The target is D,D-heptose 1,7-bisphosphate phosphatase from Paraburkholderia acidisoli. Its site is a patch made mostly of helices and loops, where exposed prolines and leucines lie among polar and charged side chains.

Target sequence: MRSARAQWPAVFLDINGALIHDSWHRDNHADPARMRLAPGAAEALERLAQAPLRLVIVSHQRDVSLDKMETQLQRLFARCGARLHAAYWCPHDSHDLHDPRGALATYAGACTCRKPQPGMLLRAQREHDIDLSQSWLIGEHANDIEAGNRAGCRSILTDGGNEAAWHSEPARLPYAIVTNLHDAAQMIVERHAYEHAEPAPEVTGTHFA

The binder is an antibody Fv with this starting sequence: VH: QVQLLESGAVLARPGTSVKISCKASGFTGTNYTDHWVKQRPGQGLEWIGGNYPTFGLTMYDPKFQGRVTITADTSTSTVFMELSSLRSEDTAVYYCARGGYAYLEYWGQGTLVTVSS VL: DIQMTQSPSSLSASVGDRVTITCKASQDIDFMLSWYQQKPEKAPKSLIYYTEFLQDGVPSRFSGSGSGTDYTLTISSLQPEDFATYYCLQSYSYPWTFGGGTKVEIK

Predicted structure:
Amino acid sequence: MRSARAQWPAVFLDINGALIHDSWHRDNHADPARMRLAPGAAEALERLAQAPLRLVIVSHQRDVSLDKMETQLQRLFARCGARLHAAYWCPHDSHDLHDPRGALATYAGACTCRKPQPGMLLRAQREHDIDLSQSWLIGEHANDIEAGNRAGCRSILTDGGNEAAWHSEPARLPYAIVTNLHDAAQMIVERHAYEHAEPAPEVTGTHFA
Amino acid sequence: QVQLLESGAVLARPGTSVKISCKASGFTGTNYTDHWVKQRPGQGLEWIGGNYPTFGLTMYDPKFQGRVTITADTSTSTVFMELSSLRSEDTAVYYCARGGYAYLEYWGQGTLVTVSS
Amino acid sequence: DIQMTQSPSSLSASVGDRVTITCKASQDIDFMLSWYQQKPEKAPKSLIYYTEFLQDGVPSRFSGSGSGTDYTLTISSLQPEDFATYYCLQSYSYPWTFGGGTKVEIK
């Protein structure tokens, strides 16, 4: 008998302007206590909380106060009726490949965790029994989309305010492009409910796919 | 218990076609890719192509493009490979494999195709 | 096409030995390298994906490392059940390409 290991769908989120208001940075000083949800983010988290989806943060962050960031994020999520299940942080700088200081830190050399590398999502899979084939990533940049796709998630691109680089490779294509975080949340919850619904009796009549 | 179950061995003549199937069962997720891998007797592994149903795309090794067609039936969770204009060097075991977009995770048992001259 | 040069093509080792197998890509493959084990007359079994991540059920004596063009599979303490042929696969660029394989024989 195969060991019955629960496999959970997840939604991977970044700490970006769609989720967290930018005001927590001031004069190159990041203060986790100042973190507040961006406009529309509360509604998005409330929507996601309506489905049995694990919410996981995957973000690039070098600040030393990661415990304070997680504590504040858990408080913000809880106010929306949501739960932050886990957070993963990549401290590596994309410029560090040729910078001795970047290479000499405990994060020296090339890494598998900084997007578009999927390492944070793959760690979440192993550590939290996440089923990536049922999971989602919401991101604002092509590197986010690629990290999610490389991991085997369906990746949703929010707000094309940055020019998105499109490729013919399947790994770089978004599953969907939506306007904001709330629209992504609504799509995810609706699609999750559809995919996990018991088959209904056949309905005769006009249906559009 | 997840499984990829391939169709049975085939004996074919040169110039004909073969279509083999791979049925996936026990999988709870939906965002998988399906691939075909060739192994001639005593030889290594060779990737033929992959099907990416989320995007409706199929990618082929150019060496096989024009002779191979990979299709899928999502209602039966079955992927197919059809290889045409068979030659003696097509004698091989053909594996289906399922994975994410950048690796292979599960493998079928293999289908032996024998092309007799 | 990206060529994958796998070495050695074969090796013999004793139970308990540390075994190292390498794959060199003809260009940077950005960690998109996986490892497979195949026993005689069996389908391949997935061992490692994305350079370093172990598949479920794979013993911790297996590990992977590398970056750029150079990648390594290590078996820290060879066991009798590790007799097999090992293949690397790059998934960075289409077509995906396997290494030529390394046959590991147990003395």
């Amino acid at each position: 008998m195969r060991s019955a290991r629960a496999q959970w769908p997840a939604v991977f989120l970044d700490i970006n302007g769609a989720l967290i208001h930018d005001s927590w940075h001031r004069d190159n000083h990041a203060d986790p206590a100042r973190m507040r949800l961006a406009p529309g983010a509360a509604e998005a988290l409330e929507r996601l909380a309506q489905a049995p989806l694990r919410l996981v943060i995957v973000s690039h962050q070098r600040d030393v106060s990661l415990d304070k960031m997680e504590t504040q994020l858990q408080r913000l999520f809880a106010r929306c009726g949501a739960r932050l299940h886990a957070a993963y942080w990549c401290p590596h700088d994309s410029h560090d490949l040729h910078d001795p200081r970047g290479a000499l830190a405990t994060y020296a050399g090339a890494c598998t965790c900084r997007k578009p590398q999927p390492g944070m999502l793959l760690r979440a899979q192993r550590e939290h029994d996440i089923d990536l084939s049922q999971s989602w990533l919401i991101g604002e940049h092509a590197n986010d989309i690629e990290a999610g796709n490389r991991a085997g998630c369906r990746s949703i691109l929010t707000d094309g305010g940055n020019e998105a680089a499109w490729h013919s490779e399947p790994a770089r294509l978004p599953y969907a492009i939506v306007t904001n975080l709330h629209d992504a949340a609504q799509m995810i919850v609706e699609r999750h409910a559809y995919e996990h619904a018991e088959p209904a009796p056949e309905v005769t009549g006009t249906h559009f796919a | 218990q997840v499984q990829l179950l391939e169709s049975g061995a085939v004996l074919a003549r040169p110039g004909t076609s073969v279509k083999i199937s791979c049925k996936a069962s026990g999988f709870t997720g939906t965002n998988y890719t399906d691939h075909w891998v060739k192994q001639r007797p005593g030889q290594g592994l060779e990737w033929i192509g992959g099907n990416y149903p989320t995007f409706g795309l199929t990618m082929y090794d150019p060496k096989f493009q024009g002779r191979v067609t990979i299709t899928a039936d999502t209602s039966t969770s079955t992927v197919f490979m059809e290889l045409s204009s068979l030659r003696s060097e097509d004698t091989a075991v053909y594996y289906c494999a399922r994975g994410g977009y950048a690796y292979l995770e599960y493998w079928g048992q293999g289908t032996l195709v024998t092309v007799s001259s | 096409d990206i060529q994958m040069t796998q070495s050695p093509s074969s090796l013999s080792a004793s139970v308990g030995d540390r075994v190292t197998i390498t794959c060199k890509a003809s260009q940077d493959i950005d960690f998109m390298l996986s490892w497979y084990q195949q026993k005689p007359e069996k389908a391949p079994k997935s061992l490692i994906y994305y350079t370093e991540f172990l598949q479920d059920g794979v013993p911790s004596r297996f590990s992977g490392s590398g970056s750029g063009t150079d990648y390594t599979l290590t078996i820290s303490s060879l066991q009798p059940e590790d007799f097999a042929t090992y293949y690397c696969l790059q998934s960075y660029s289409y077509p995906w390409t396997f290494g030529g394989g390394t046959k590991v024989e147990i003395k």

Numbering runs sequentially along each chain, not by an antibody scheme. Binder residues are marked heavy or light, and all others belong to the target. Every structure here is modelled, and every effect on binding is a computational judgement of that model, not a measurement.

At the start, the light chain lies mainly against target A110 to R126 and R150, while the heavy chain reaches the areas around S133, N149 and P170. Each candidate is made from and compared with the working design, meaning the best so far.

## Candidate 1

Would heavy Y52->I + heavy L57->Y + light F31->T hurt binding?

Result: Yes, it is predicted to hurt badly. In the starting design, light F31 rests against target A110, C111, T112 and Q117, heavy L57 meets P170, and heavy Y52 has no steady partner. The candidate cannot be placed reliably. Losing the broad ring of light F31 may matter, but no mutation is tested alone.

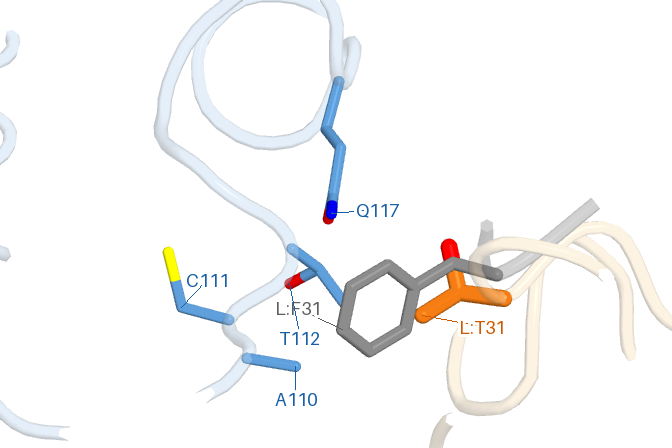
Light F31->T beside target A110, C111, T112 and Q117, with the old side chain gray, the new one orange and target residues blue. In every panel, a dashed line is a polar contact in that particular model; the text counts only contacts that most of the models share.

## Candidate 2

Does heavy Y101->E leave binding better or worse?

Result: Far worse, by prediction. This CDR-H3 tyrosine lies against target N149, and with glutamate no dependable pose emerges. The position probably suits a large ring better than a carboxylate, which is costly to remove from water.

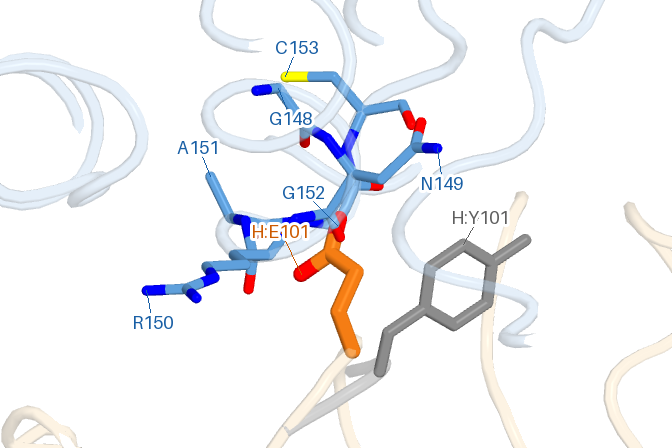
Heavy Y101->E, overlaid on the earlier pose near target N149, R150 and A151.

## Candidate 3

Does heavy L57->I + heavy G100->P + heavy A102->G leave binding intact?

Result: Yes, and predicted binding improves. Heavy P100 in CDR-H3 settles against target A151 and G152, where glycine has no steady contact. Heavy I57 keeps the contact with P170, and heavy G102, like the alanine, only grazes R150. Heavy N31 also shifts, trading hydrogen bonds with S133 and G152 for one with N149.

Proline plausibly adds packing surface and stiffens the loop, though the credit cannot be divided. All three mutations enter the working design.

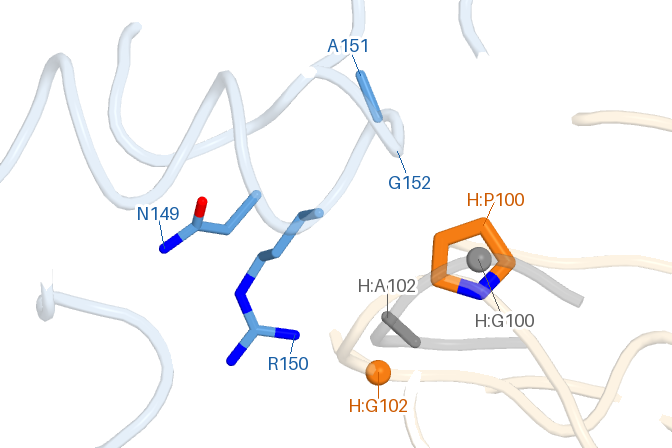
Heavy G100->P + heavy A102->G with target N149, R150, A151 and G152.

## Candidate 4

If heavy F55->M were adopted, would it be worth keeping?

Result: No, modelled binding declines. Both side chains reach target L173 from CDR-H2, but the nearby CDR-H1 contacts rearrange: heavy N31 loses its hydrogen bond to N149, while heavy T30 gains bonds to S133 and R154. A rigid phenyl ring may seat this edge better than flexible methionine.

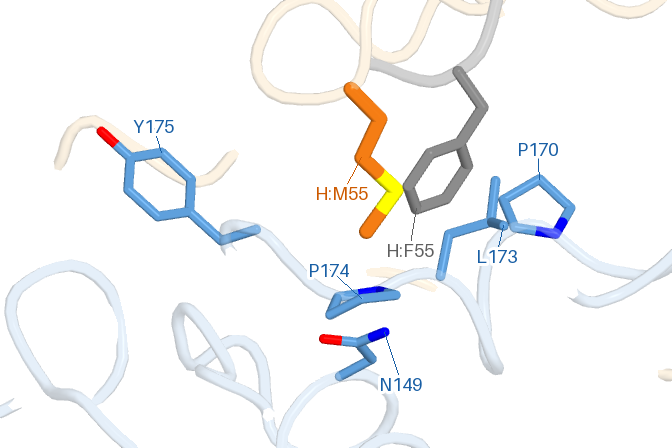
Heavy F55->M near target P170, L173, P174 and Y175.

## Candidate 5

What would you expect light Y49->F + light Y94->R to do to binding strength?

Result: Probably strengthen it, according to the model. Light R94 in CDR-L3 keeps the tyrosine's contact with target P170 and adds a salt bridge to E169. Framework residue light F49 still covers L122 without the hydroxyl. The new charge pair is the likelier explanation, although it is not isolated. Both mutations join the working design.

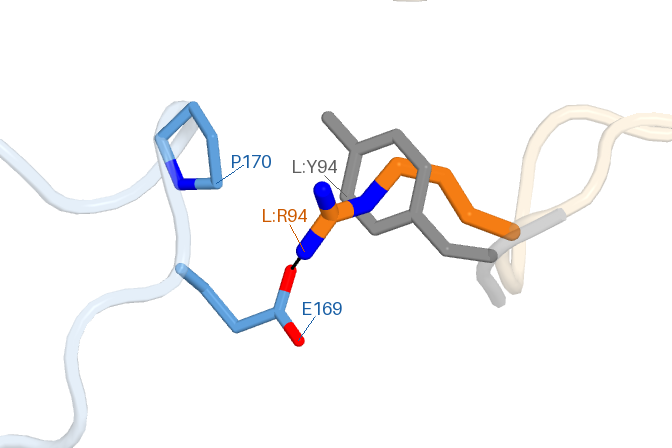
Light Y94->R beside target E169 and P170.

## Candidate 6

Would heavy T28->A + light F53->V + light R94->E hurt how the binder sticks?

Result: Yes, it is predicted to hurt. Light E94 forfeits the salt bridge and brings a negative charge near target E169. Light V53 only brushes L122 and R126, whereas phenylalanine covers G119 and L122. The backbone hydrogen bond between heavy T28 and Q134 also goes. Any of these losses could contribute.

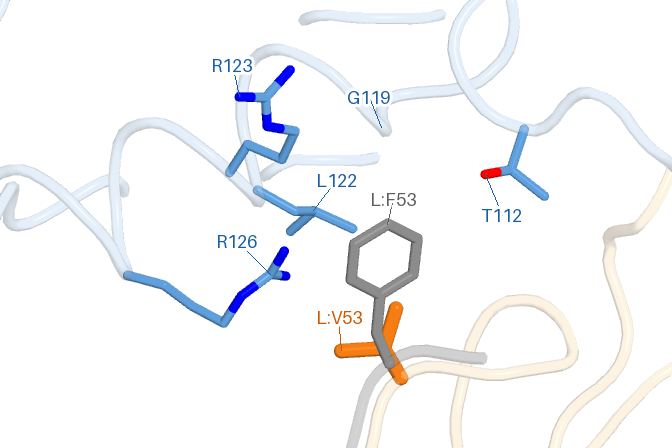
Light F53->V near target G119, L122, R123 and R126.

## Candidate 7

Is binding better or worse with heavy Y101->P + heavy Y106->L + light S91->Y?

Result: Much worse, as computed. Heavy P101 meets target N149 and A171 but gives up the tyrosine's contact with R150, and neighbouring heavy P100 leaves A151. Heavy position 106 still has no steady contact, and light position 91 still just skims R150. Consecutive prolines may distort CDR-H3, though the other mutations could act indirectly.

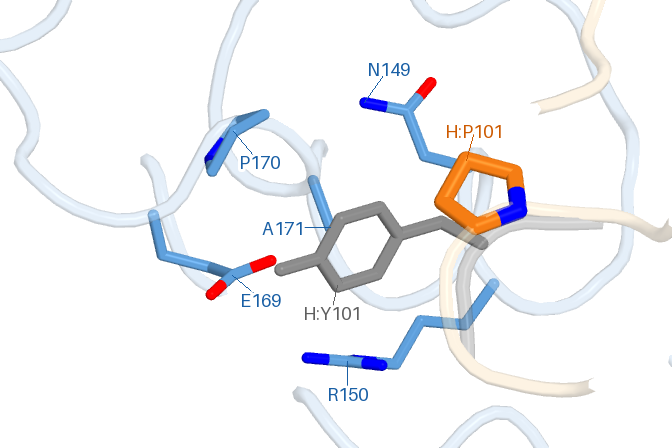
Heavy Y101->P near target N149, R150 and A171.

## Candidate 8

Does heavy Y52->F + heavy Y101->F preserve binding?

Result: No, it impairs predicted binding. Heavy F52 loses the tyrosine's contact with target P170, and heavy F101 moves from R150 to N149 while keeping A171. Only two hydroxyls are removed, and neither forms a modelled hydrogen bond to the target, so one or both may instead help position the rings.

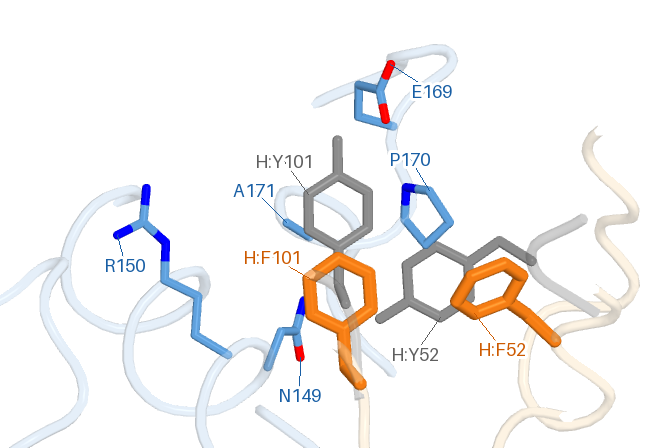
Heavy Y52->F + heavy Y101->F with target N149, R150, P170 and A171.

## Candidate 9

Would light Y50->V be worth keeping for binding purposes?

Result: Not especially; computed binding barely changes. This CDR-L2 tyrosine touches target P118 and R150 and hydrogen-bonds to the latter. Valine leaves R150 but fits against T112, P118 and L122, which may compensate. The working design keeps tyrosine.

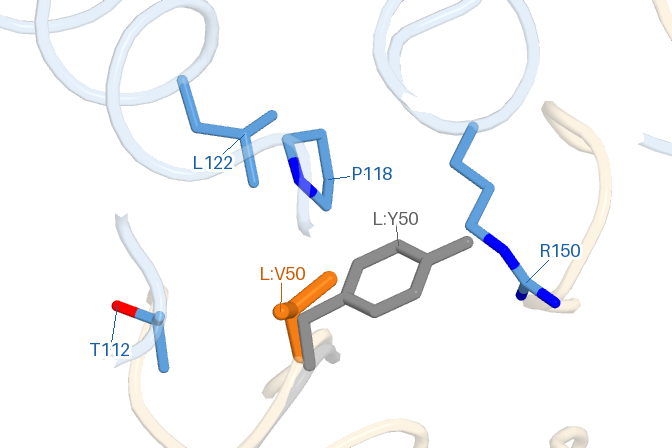
Light Y50->V among target T112, P118, L122 and R150.

## Candidate 10

What, if anything, should heavy N31->Y do to binding?

Result: It is expected to weaken it greatly. Heavy N31 in CDR-H1 nestles against target G152 and C153, hydrogen-bonding to N149 and the C153 backbone. With tyrosine, the model finds no trustworthy placement. A bulky ring probably cannot reproduce these close polar contacts.

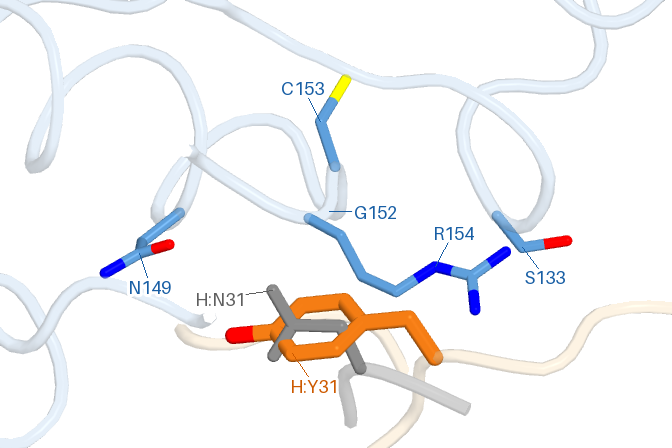
Heavy N31->Y near target N149, G152 and C153.

## Candidate 11

Would heavy T54->F + light E52->P hurt binding?

Result: No, no real effect is predicted. Heavy F54 lies against target R154 and Y175, where threonine scarcely reaches Y175. Light P52 stays against T112 but lacks the glutamate's hydrogen bond to it. Gain and loss may cancel, or both may be small. Neither mutation is carried forward.

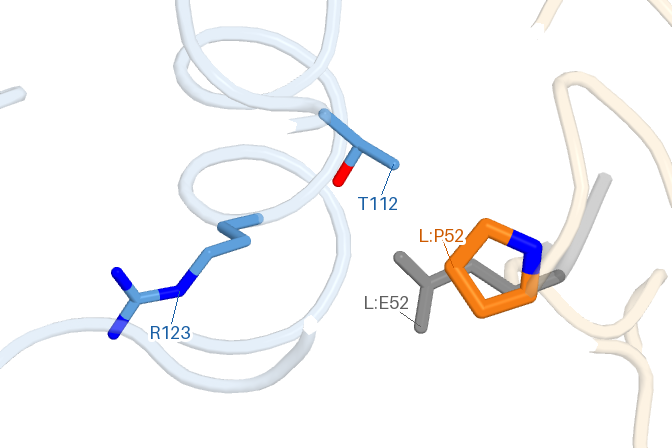
Light E52->P with target T112 and R123.

## Candidate 12

Does heavy N31->W bind better or worse than the working design?

Result: Far worse in the prediction. The asparagine's hydrogen bonds to target N149 and C153 give way to a complex with no reliable pose. Together with the tyrosine result, this suggests too little room here for a large aromatic.

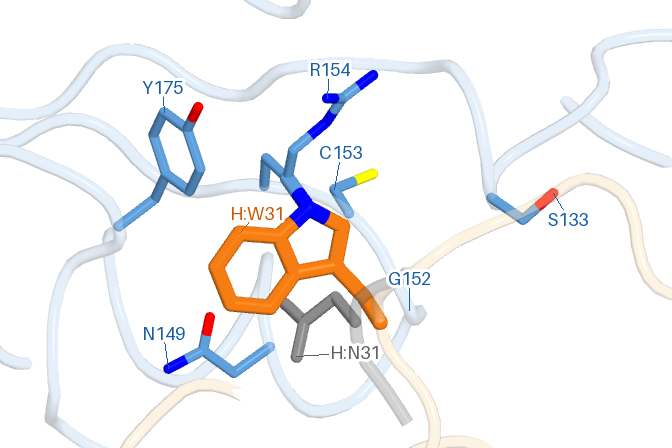
Heavy N31->W near target N149, G152, C153 and R154.

## Candidate 13

Does heavy T33->V leave binding intact?

Result: Yes, and the model has it improving. Neither side chain at this CDR-H1 position steadily touches the target, so contacts do not explain the gain. Replacing a hydroxyl with a methyl group might improve packing within the antibody. The working design takes up this mutation.

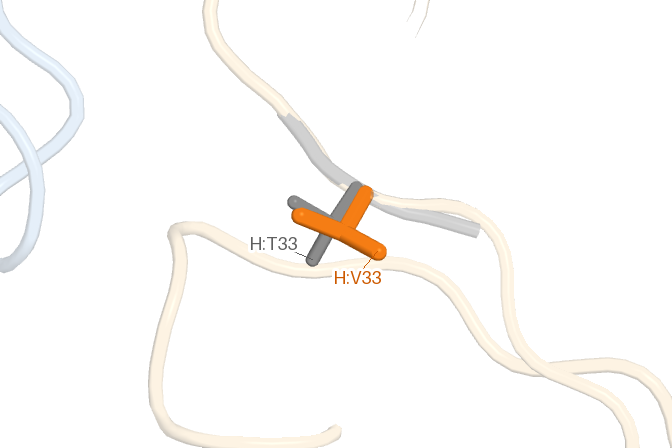
Heavy T33->V, with no target residue close enough to be drawn.

## Candidate 14

If heavy F55->W + light F53->M were adopted, would the pair be worth keeping?

Result: No, predicted binding declines. Heavy W55 retains target L173 and P174 and adds a hydrogen bond to the L173 backbone. Light M53 keeps L122 and R123 but loses the phenylalanine's contacts with T112 and G119. That loss may outweigh the new bond, or tryptophan's bulk may carry its own cost.

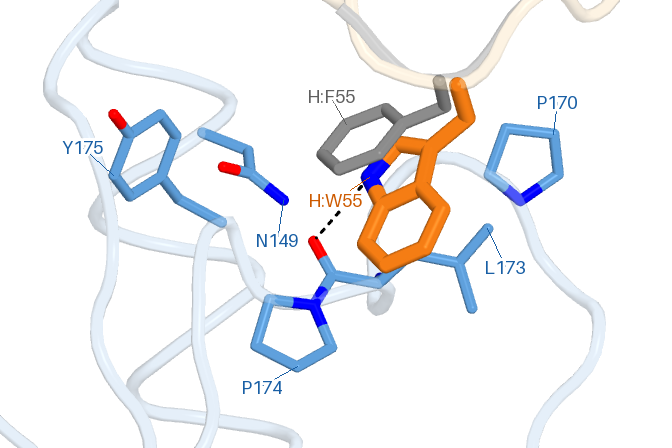
Heavy F55->W beside target L173, P174 and Y175.

## Candidate 15

What would you expect from heavy Y52->S + heavy Y101->N?

Result: Much weaker binding is predicted. Heavy S52 no longer reaches target P170, and heavy N101 only grazes N149 and R150, where tyrosine presses against R150 and A171. The pose shifts as well. Small polar side chains seem unable to supply the surface that these rings provide.

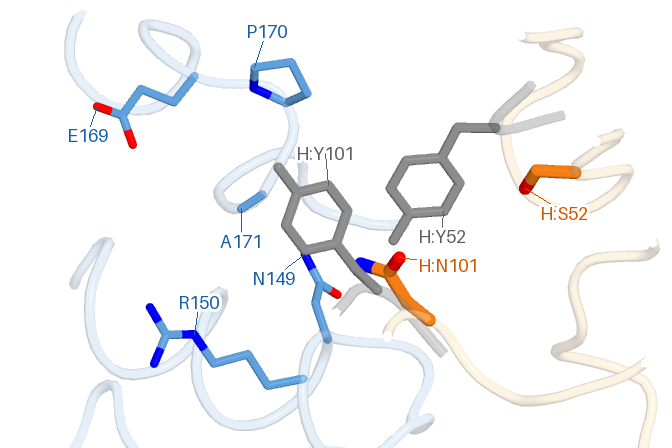
Heavy Y52->S + heavy Y101->N with target N149, R150, P170 and A171.

## Candidate 16

Would heavy Y101->I + light D30->A + light Y50->F hurt binding?

Result: Yes, the predicted damage is severe. The original residues engage target Q117, P118, R150 and A171. The candidate is modelled on a different surface, with heavy I101 against D67, E70 and T71, light F50 against T71, Q74 and R75, and light A30 hardly engaged. The move probably reflects a loss of fit at the original site, not a useful alternative.

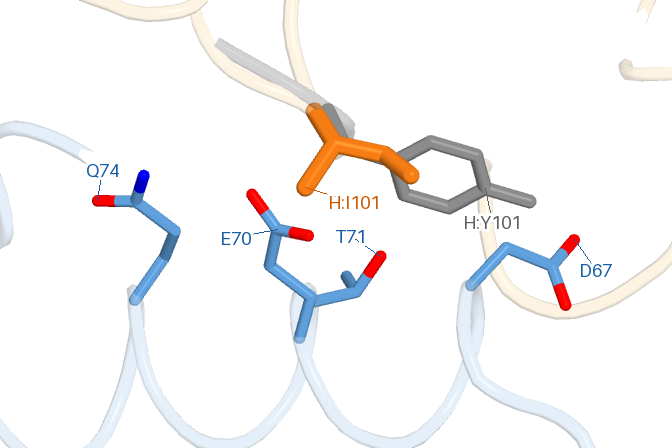
Heavy Y101->I with target D67, E70, T71 and Q74.

## Candidate 17

Does heavy Y52->S + light F53->S leave binding better or worse?

Result: Far worse, as modelled. Heavy Y52 rests on target P170, while light F53 spans T112, G119, L122 and R123. With two serines there is no convincing pose, plausibly because both chains lose aromatic packing at once.

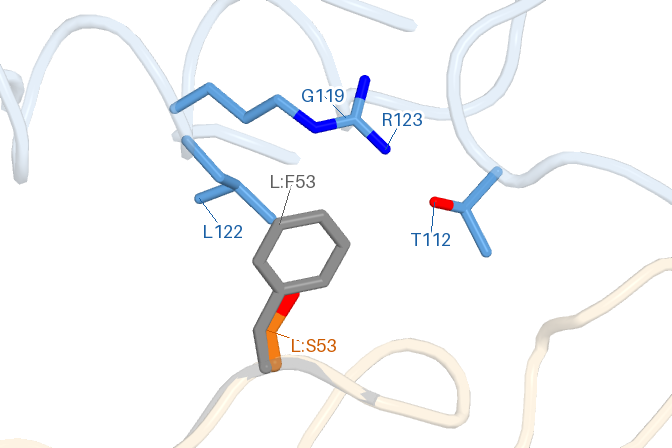
Light F53->S, overlaid on the earlier pose near target T112, G119, L122 and R123.

## What this target wants

The best design overall is candidate 13, which is predicted to bind far better than the start. It carries heavy T33->V + heavy L57->I + heavy G100->P + heavy A102->G + light Y49->F + light Y94->R.

Final sequence: VH: QVQLLESGAVLARPGTSVKISCKASGFTGTNYVDHWVKQRPGQGLEWIGGNYPTFGITMYDPKFQGRVTITADTSTSTVFMELSSLRSEDTAVYYCARGPYGYLEYWGQGTLVTVSS VL: DIQMTQSPSSLSASVGDRVTITCKASQDIDFMLSWYQQKPEKAPKSLIFYTEFLQDGVPSRFSGSGSGTDYTLTISSLQPEDFATYYCLQSYSRPWTFGGGTKVEIK

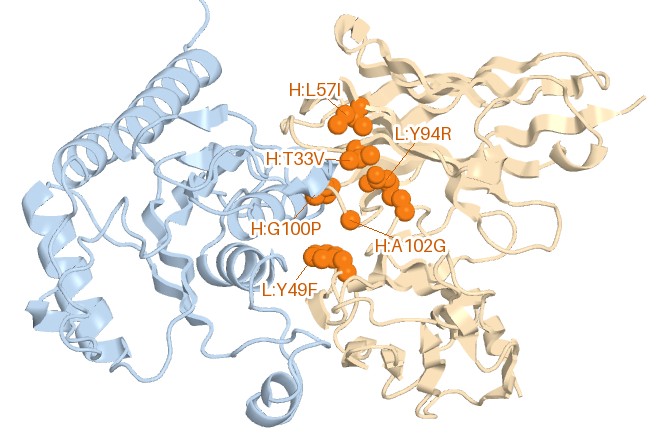
The whole final complex, with the target pale blue, the binder pale orange and side chains that differ from the start as orange spheres.

Around target N149 to C153, the predictions favor a small hydrogen-bonding side chain at heavy N31 and a tyrosine at heavy 101. Single mutations support both, and every candidate that replaces either fares worse. Heavy P100 adds close packing here as part of a favorable set with heavy I57 and heavy G102, while heavy V33 helps without steady target contact.

Along target E169 to P174, they favor heavy Y52 against P170, heavy F55 against L173 and P174, and a positive light R94 facing E169. Across A110 to R123, the favored design lays down the rings of light F31, light F49 and light F53. Of these positions, only heavy 55 is tested alone, so the other preferences are less certain.

The predictions argue against bulky aromatics at heavy 31, an acid at heavy 101 or light 94, and smaller or more flexible replacements for the rings at heavy 52, heavy 55 and light 53. They leave more freedom at light 50 and, when changed together, at heavy 54 and light 52.